Variants of a helical minibinder against a PAP2 family phosphatase

The target was a PAP2 family phosphatase from Eubacterium, or possibly one domain of it. The binding site was a largely hydrophobic helical surface, bordered by loops and several basic side chains.

Target sequence: MKNITKFDLKILKKIQKNLCSPALDKVMIGATKLGTAGAVWIGIGGLMMLSKKYRRCGFTLAAAVSFDVFANNILVKNLFHRARPCDVDQTVALKIRRPFGASFPSGHTLTSVTAATVLTLNKKSFGLGAIPLAALISFSRMYLFVHYPSDIAAATALGIGLGSAAYALETKALPAPKEEA

Starting binder sequence: SPAANFFMASVRFFEAVQGLQDAEAKPRPGDRDGLRRVREAELAVQRAHLEFLKKYREAFADYLQ

Backbone model:
Amino acid sequence: MKNITKFDLKILKKIQKNLCSPALDKVMIGATKLGTAGAVWIGIGGLMMLSKKYRRCGFTLAAAVSFDVFANNILVKNLFHRARPCDVDQTVALKIRRPFGASFPSGHTLTSVTAATVLTLNKKSFGLGAIPLAALISFSRMYLFVHYPSDIAAATALGIGLGSAAYALETKALPAPKEEA
Amino acid sequence: SPAANFFMASVRFFEAVQGLQDAEAKPRPGDRDGLRRVREAELAVQRAHLEFLKKYREAFADYLQ
């Protein structure tokens, strides 16, 4: 087993030993469901599309998150072969359905960080809500013993990159909202 | 309405992704039935994603008018 995976497992087992409780289980299961298939972020994008002021951001958000979901579930899933924590150590009882496929990268984190990046670049105050929510969804994956900290770290870097690229394309592909001159 | 069509396409895309994850999670008899179910679910995700993108473009075009 690689040294980074051994270190990651030590972190995850400290979370199991020191943090798990029935109350926090419910919170983390709820948080992870919000991030399933980018659902909360596509929903936010849809609501923003109703606003003339924020419609461009909403369309960018919905497109970027749906691309991440498609890429992670279709294009990338056989590219990596890292075993998940729950597959390496089956003595830890799972509190959610056992996920299939490689541990790397975390799809929940990828979509959430992409979304938070797009939102923050459009308006800094959106980051005050989006970044903590992305952090909560990402932490839920470690808490639930389905991703390593290094899976989360890599997905964070990819998400910032993809979110920044989506924002950069926003002004080229989507007309700017009309403003008073 | 184009906005309602986009919302429905979003729901169908989410459901297709859940269907793929469900197909991948079930035990496979060392066999063609398990693999066929996963392949069919993958195609369903691809079709739902294309429909999502189509409805997204239609909703955007309608909103600009």

The 65-residue binder laid two helices across target residues including F59, S66, V69, F70 and I74, with the target's K77, R97 and F100 near one end and L174 and P175 near the other. All structures and changes in binding described here were computational predictions, not laboratory measurements. Each variant was made from the parent sequence, meaning the best design at that point, and compared with it.

The V17M mutation was predicted to impair binding. In the parent sequence, this valine on the binder's first helix rested against target A37 and V69. Methionine gave no reliable model of the complex, so its contacts could not be read, although a longer side chain may have been hard to fit there. Valine was retained.

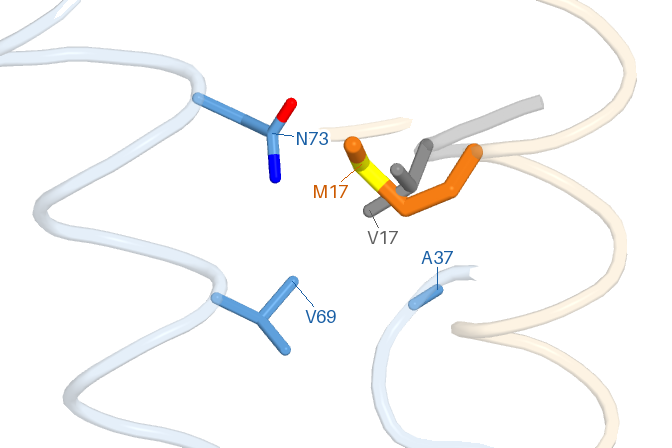
Binder mutation V17M, with the old side chain in gray, the new one in orange, and target residues A37, V69 and N73 in blue. Here and below, any dashes link polar atoms that lie close in one sampled model; the text counts only contacts that most of the models share.

At the neighboring position, Q18D was predicted to be neutral. The glutamine had only grazed target T36, whereas the aspartate formed a salt bridge with target R97, which also gained a hydrogen bond from binder Q21. These plausible polar contacts brought no net benefit, perhaps because they had to compete with water, and the mutation was not kept.

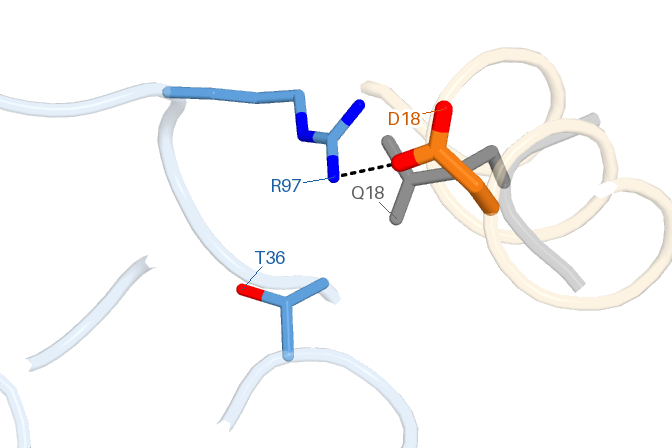
Binder mutation Q18D beside target T36 and R97.

F14V, also on the first helix, was expected to enhance affinity. The phenylalanine had lain against target T36, A37 and A39. Valine kept A39 and touched I42, while far along the chain binder Y63 picked up target F59. A compact hydrophobic group probably suited this patch better than a large ring and let the binder settle differently. F14V became part of the parent sequence.

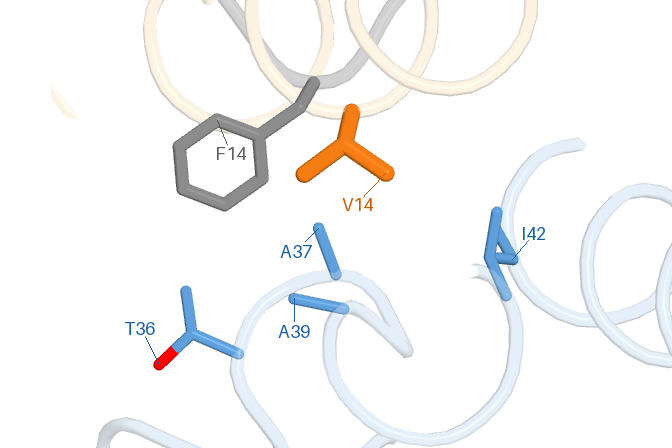
Binder mutation F14V with target T36, A37, A39 and I42.

The E24L variant was predicted to weaken binding. Near the end of the first helix, the glutamate had both paired with target K77 and leaned on target F100. Leucine preserved only the nonpolar contact. Elsewhere, binder Q46 lost target F70, and target F59 exchanged binder Y63 for F6. The missing salt bridge was the likeliest cost, and glutamate stayed.

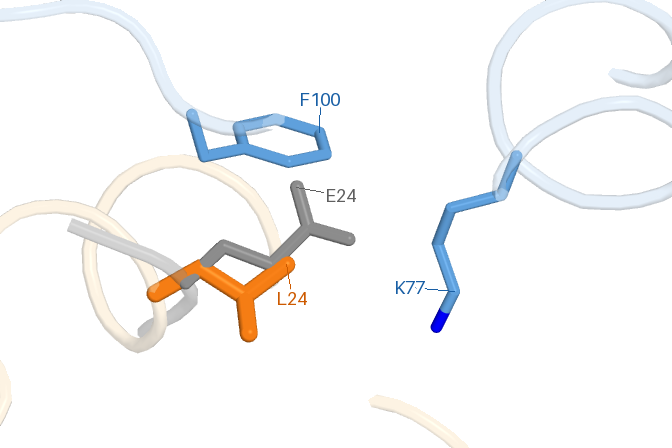
Binder mutation E24L next to target K77 and F100.

A25Y was expected to leave affinity essentially unchanged. The alanine, late in the first helix, already touched target R97, and tyrosine extended that contact to R98. Aromatic rings can lie favorably along arginines, but the extra surface against this target loop apparently added little. The parent sequence kept its alanine.

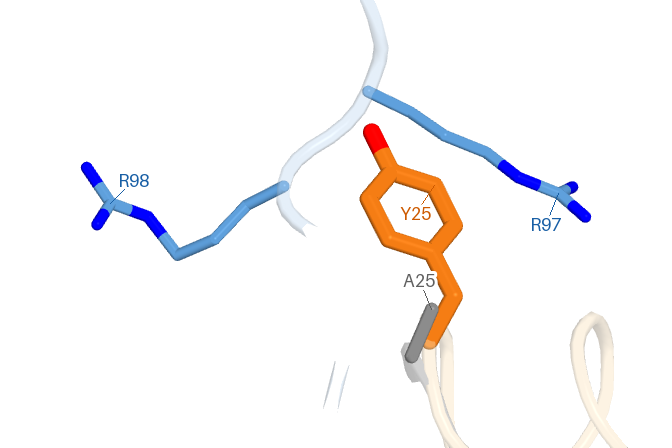
Binder mutation A25Y alongside target R97 and R98.

In the loop between the binder's helices, P27L was predicted to improve binding. Proline had made no persistent contact with the target, while leucine reached target F100, a natural partner for an aliphatic side chain. The benefit could have come from that contact or from releasing the backbone constraint of proline. The mutation was carried forward with F14V.

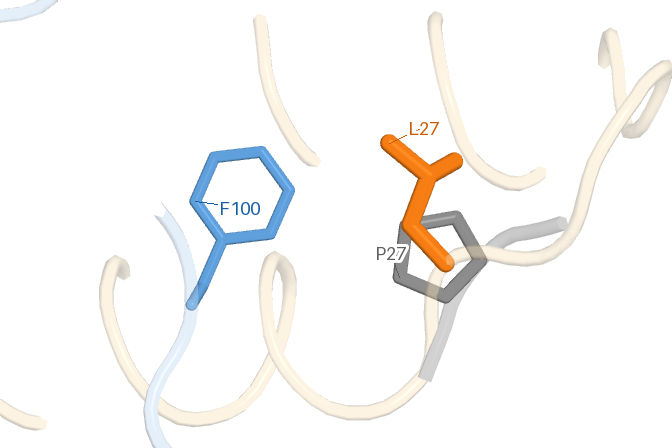
Binder mutation P27L and target F100.

F13Y was predicted to impair binding severely. This first-helix phenylalanine sat against target S66, V69 and F70, in the middle of the site. Tyrosine lost F70, and the binder also gave up the hydrogen bond from Q21 to target N73 and the salt bridges from D22 and E24 to target R97 and K77, respectively. The added hydroxyl was presumably difficult to bury and disturbed the fit further along the helix. The variant was dropped.

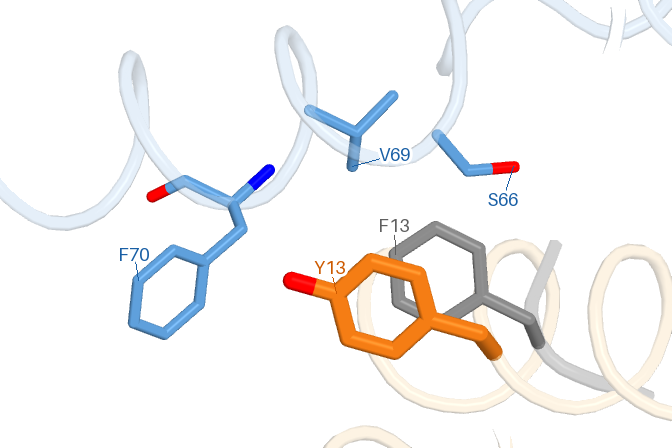
Binder mutation F13Y among target S66, V69 and F70.

Near the binder's C terminus, L64V was predicted to be neutral. Leucine and valine both touched target P175, suggesting that the shorter hydrophobic side chain sufficed. The distant contact between binder L27 and target F100 disappeared without an evident penalty. Leucine remained at position 64.

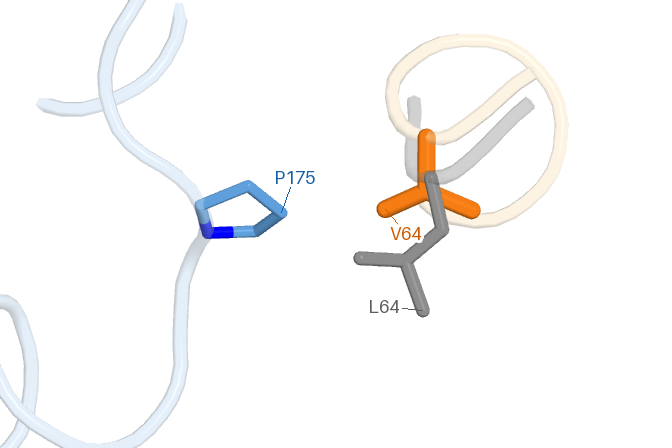
Binder mutation L64V beside target P175.

The A25Q variant made no appreciable difference to predicted binding and was not adopted. Glutamine lay against target R97 as alanine had, and its amide found no hydrogen-bonding partner on the target. Binder L27 again came away from target F100, which suggested that this loop contact was dispensable.

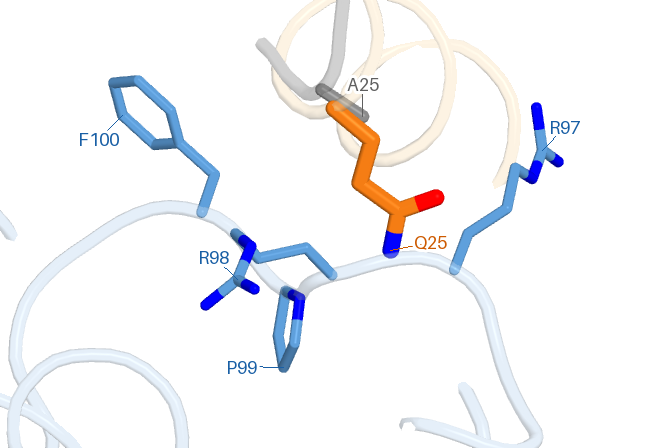
Binder mutation A25Q with target R97, R98, P99 and F100.

On the second helix, V45W was expected to reduce affinity. Valine had rested on target I74, and tryptophan covered F70 as well. However, binder E42 lost its contact with I74, binder Q21 its hydrogen bond to target N73, and binder L27 its contact with target F100. The bulky indole seemed to gain local surface at the expense of the surrounding fit, and valine was kept.

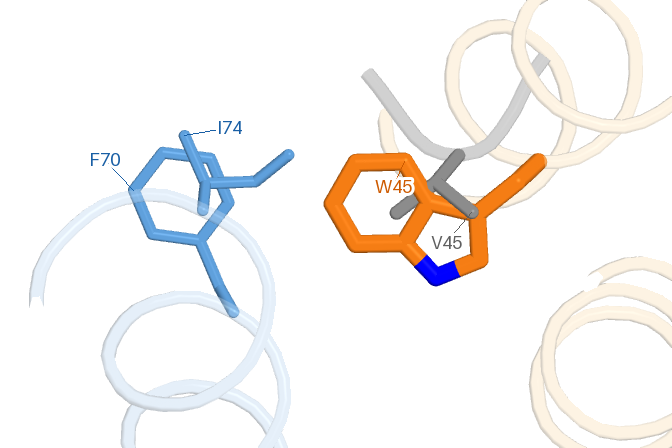
Binder mutation V45W next to target F70 and I74.

E24I was predicted to be strongly deleterious. It removed the glutamate that paired with target K77 and lay against F100, and the resulting complex was too uncertain to interpret. As with leucine, loss of the charge was a reasonable explanation. The poorer helix-forming tendency of a beta-branched residue may have added to the damage. The parent sequence was unchanged.

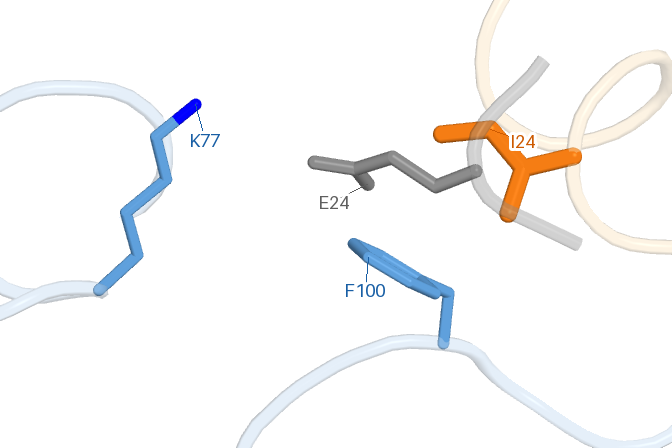
Binder mutation E24I with target K77 and F100.

F52V, on the second helix, was predicted to strengthen binding. The phenylalanine had pressed against target A62 and S66, whereas valine only brushed S66. Meanwhile binder F6 gained target F59, and binder Y63 moved from target R55 to R56. Since position 52 itself lost contact, the ring may have been holding the binder slightly away from a better fit. The mutation joined the parent sequence.

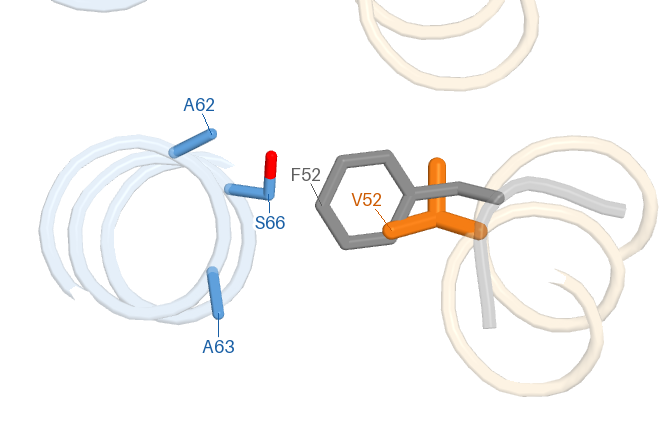
Binder mutation F52V opposite target A62, A63 and S66.

Early in the first helix, F7I was expected to reduce affinity. Phenylalanine had covered target I42 and G46, while isoleucine kept G46 but traded I42 for M49. A glycine leaves a shallow hollow on a helix surface, and the flat ring probably filled it better than a branched side chain could. Phenylalanine was retained.

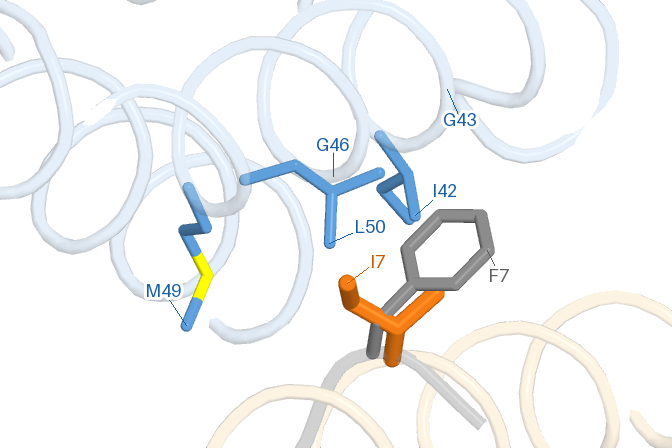
Binder mutation F7I with target I42, G43, G46, M49 and L50.

The Q46I mutation was predicted to be beneficial. From the second helix, glutamine had touched target F70, and isoleucine engaged both F70 and I74. Replacing a polar amide with hydrocarbon plausibly made a better match for this greasy patch, and no other contacts were sacrificed. Q46I was carried forward.

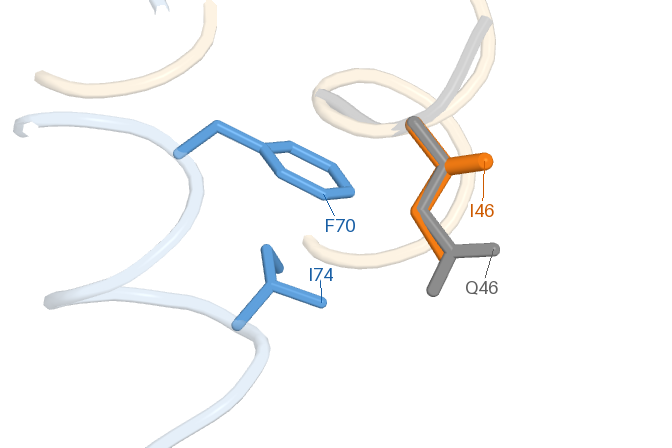
Binder mutation Q46I beside target F70 and I74.

A25L was predicted to weaken binding. Leucine kept alanine's contact with target R97, added a backbone hydrogen bond to that residue and reached target P99, so the contacts did not explain the result. Taken with tyrosine and glutamine, it showed no advantage for the larger side chains tried here, and alanine stayed.

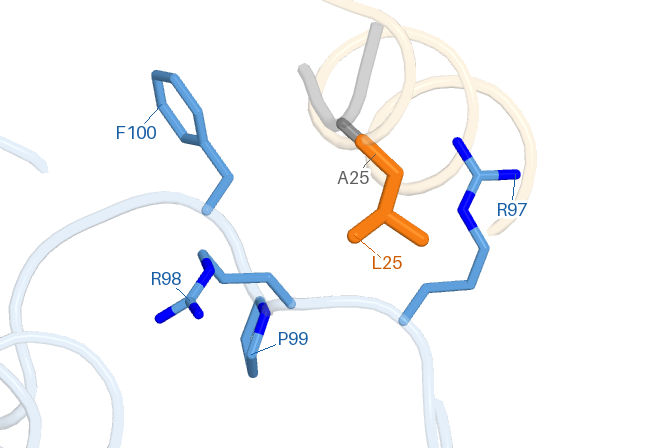
Binder mutation A25L alongside target R97, R98, P99 and F100.

The F7D variant was predicted to impair binding. Where phenylalanine had touched target I42 and G46, aspartate lay by G46 and L50, and the binder shifted on the target. Binder F6 left target F59 and A63 and picked up G46, while binder F13 left target S66 and picked up A37 and A39. A charge was probably unwelcome on this nonpolar surface, and both replacements of F7 had lost I42. The mutation was discarded.

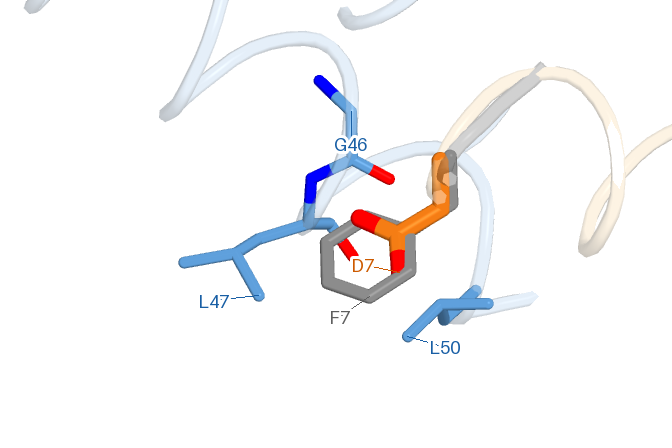
Binder mutation F7D, with the old binder superimposed on the new pose, near target G46, L47 and L50.

Toward the end of the second helix, F60V was expected to enhance affinity. Phenylalanine had contacted target A173 and L174, and valine kept only L174. Elsewhere, binder S10 met target I42, binder V14 regained that same residue, and binder H49 reached target F67, although the hydrogen bond from binder Q21 to target N73 was lost. Trimming the ring may have allowed closer seating across the site. The mutation was kept.

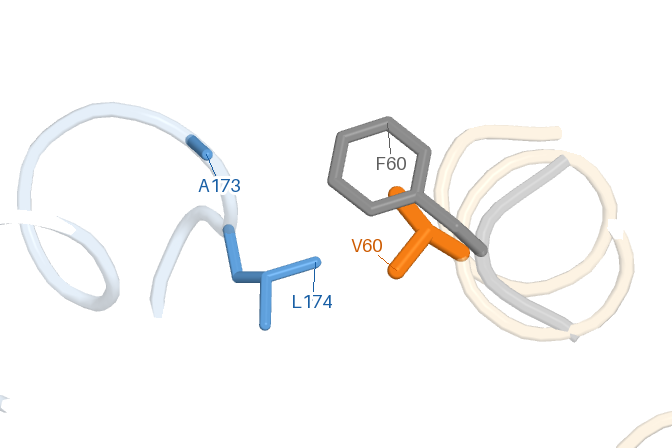
Binder mutation F60V next to target A173 and L174.

The best design overall was F14V+P27L+Q46I+F52V+F60V. Together these mutations were predicted to improve binding greatly over the starting design, and the interface was modelled with confidence.

Final binder sequence: SPAANFFMASVRFVEAVQGLQDAEAKLRPGDRDGLRRVREAELAVIRAHLEVLKKYREAVADYLQ

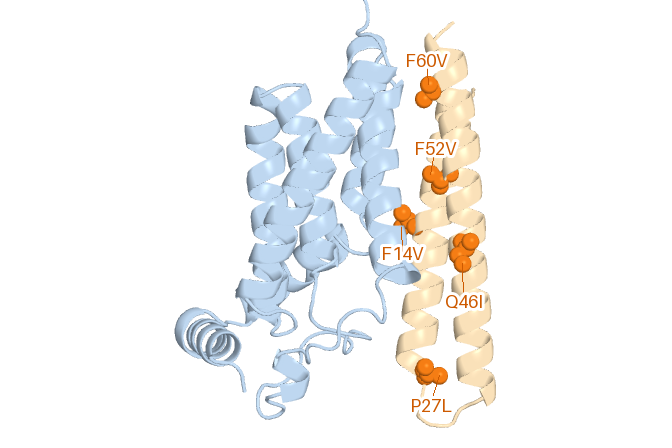
The final complex, with the target in pale blue, the binder in pale orange and side chains that differ from the start as orange spheres.

For this target, the predictions favored a hydrophobic binder face with carefully placed bulk. Phenylalanine was preferred at binder position 7, over target I42 and G46, and at position 13, against target S66, V69 and F70. Compact aliphatic residues did better elsewhere, with valine at binder positions 14, 17, 45, 52 and 60 and isoleucine at 46. Binder F6, H49, Y56 and Y63 also lined the interface, though they were never varied. Leucine was favored over proline at loop position 27, even though its contact with target F100 did not persist in the final model.

At the basic edge of the site, the predictions favored glutamate at binder position 24, paired with target K77. The untested binder residues E42 and D22 made further salt bridges to target K77 and R97, respectively. The changes to avoid were an aliphatic residue at binder position 24, tyrosine at 13, isoleucine or aspartate at 7, leucine at 25, and extra bulk at 17 or 45. Added local contact was a poor guide by itself, and the favored side chains generally appeared to be those that let both helices sit well on the target.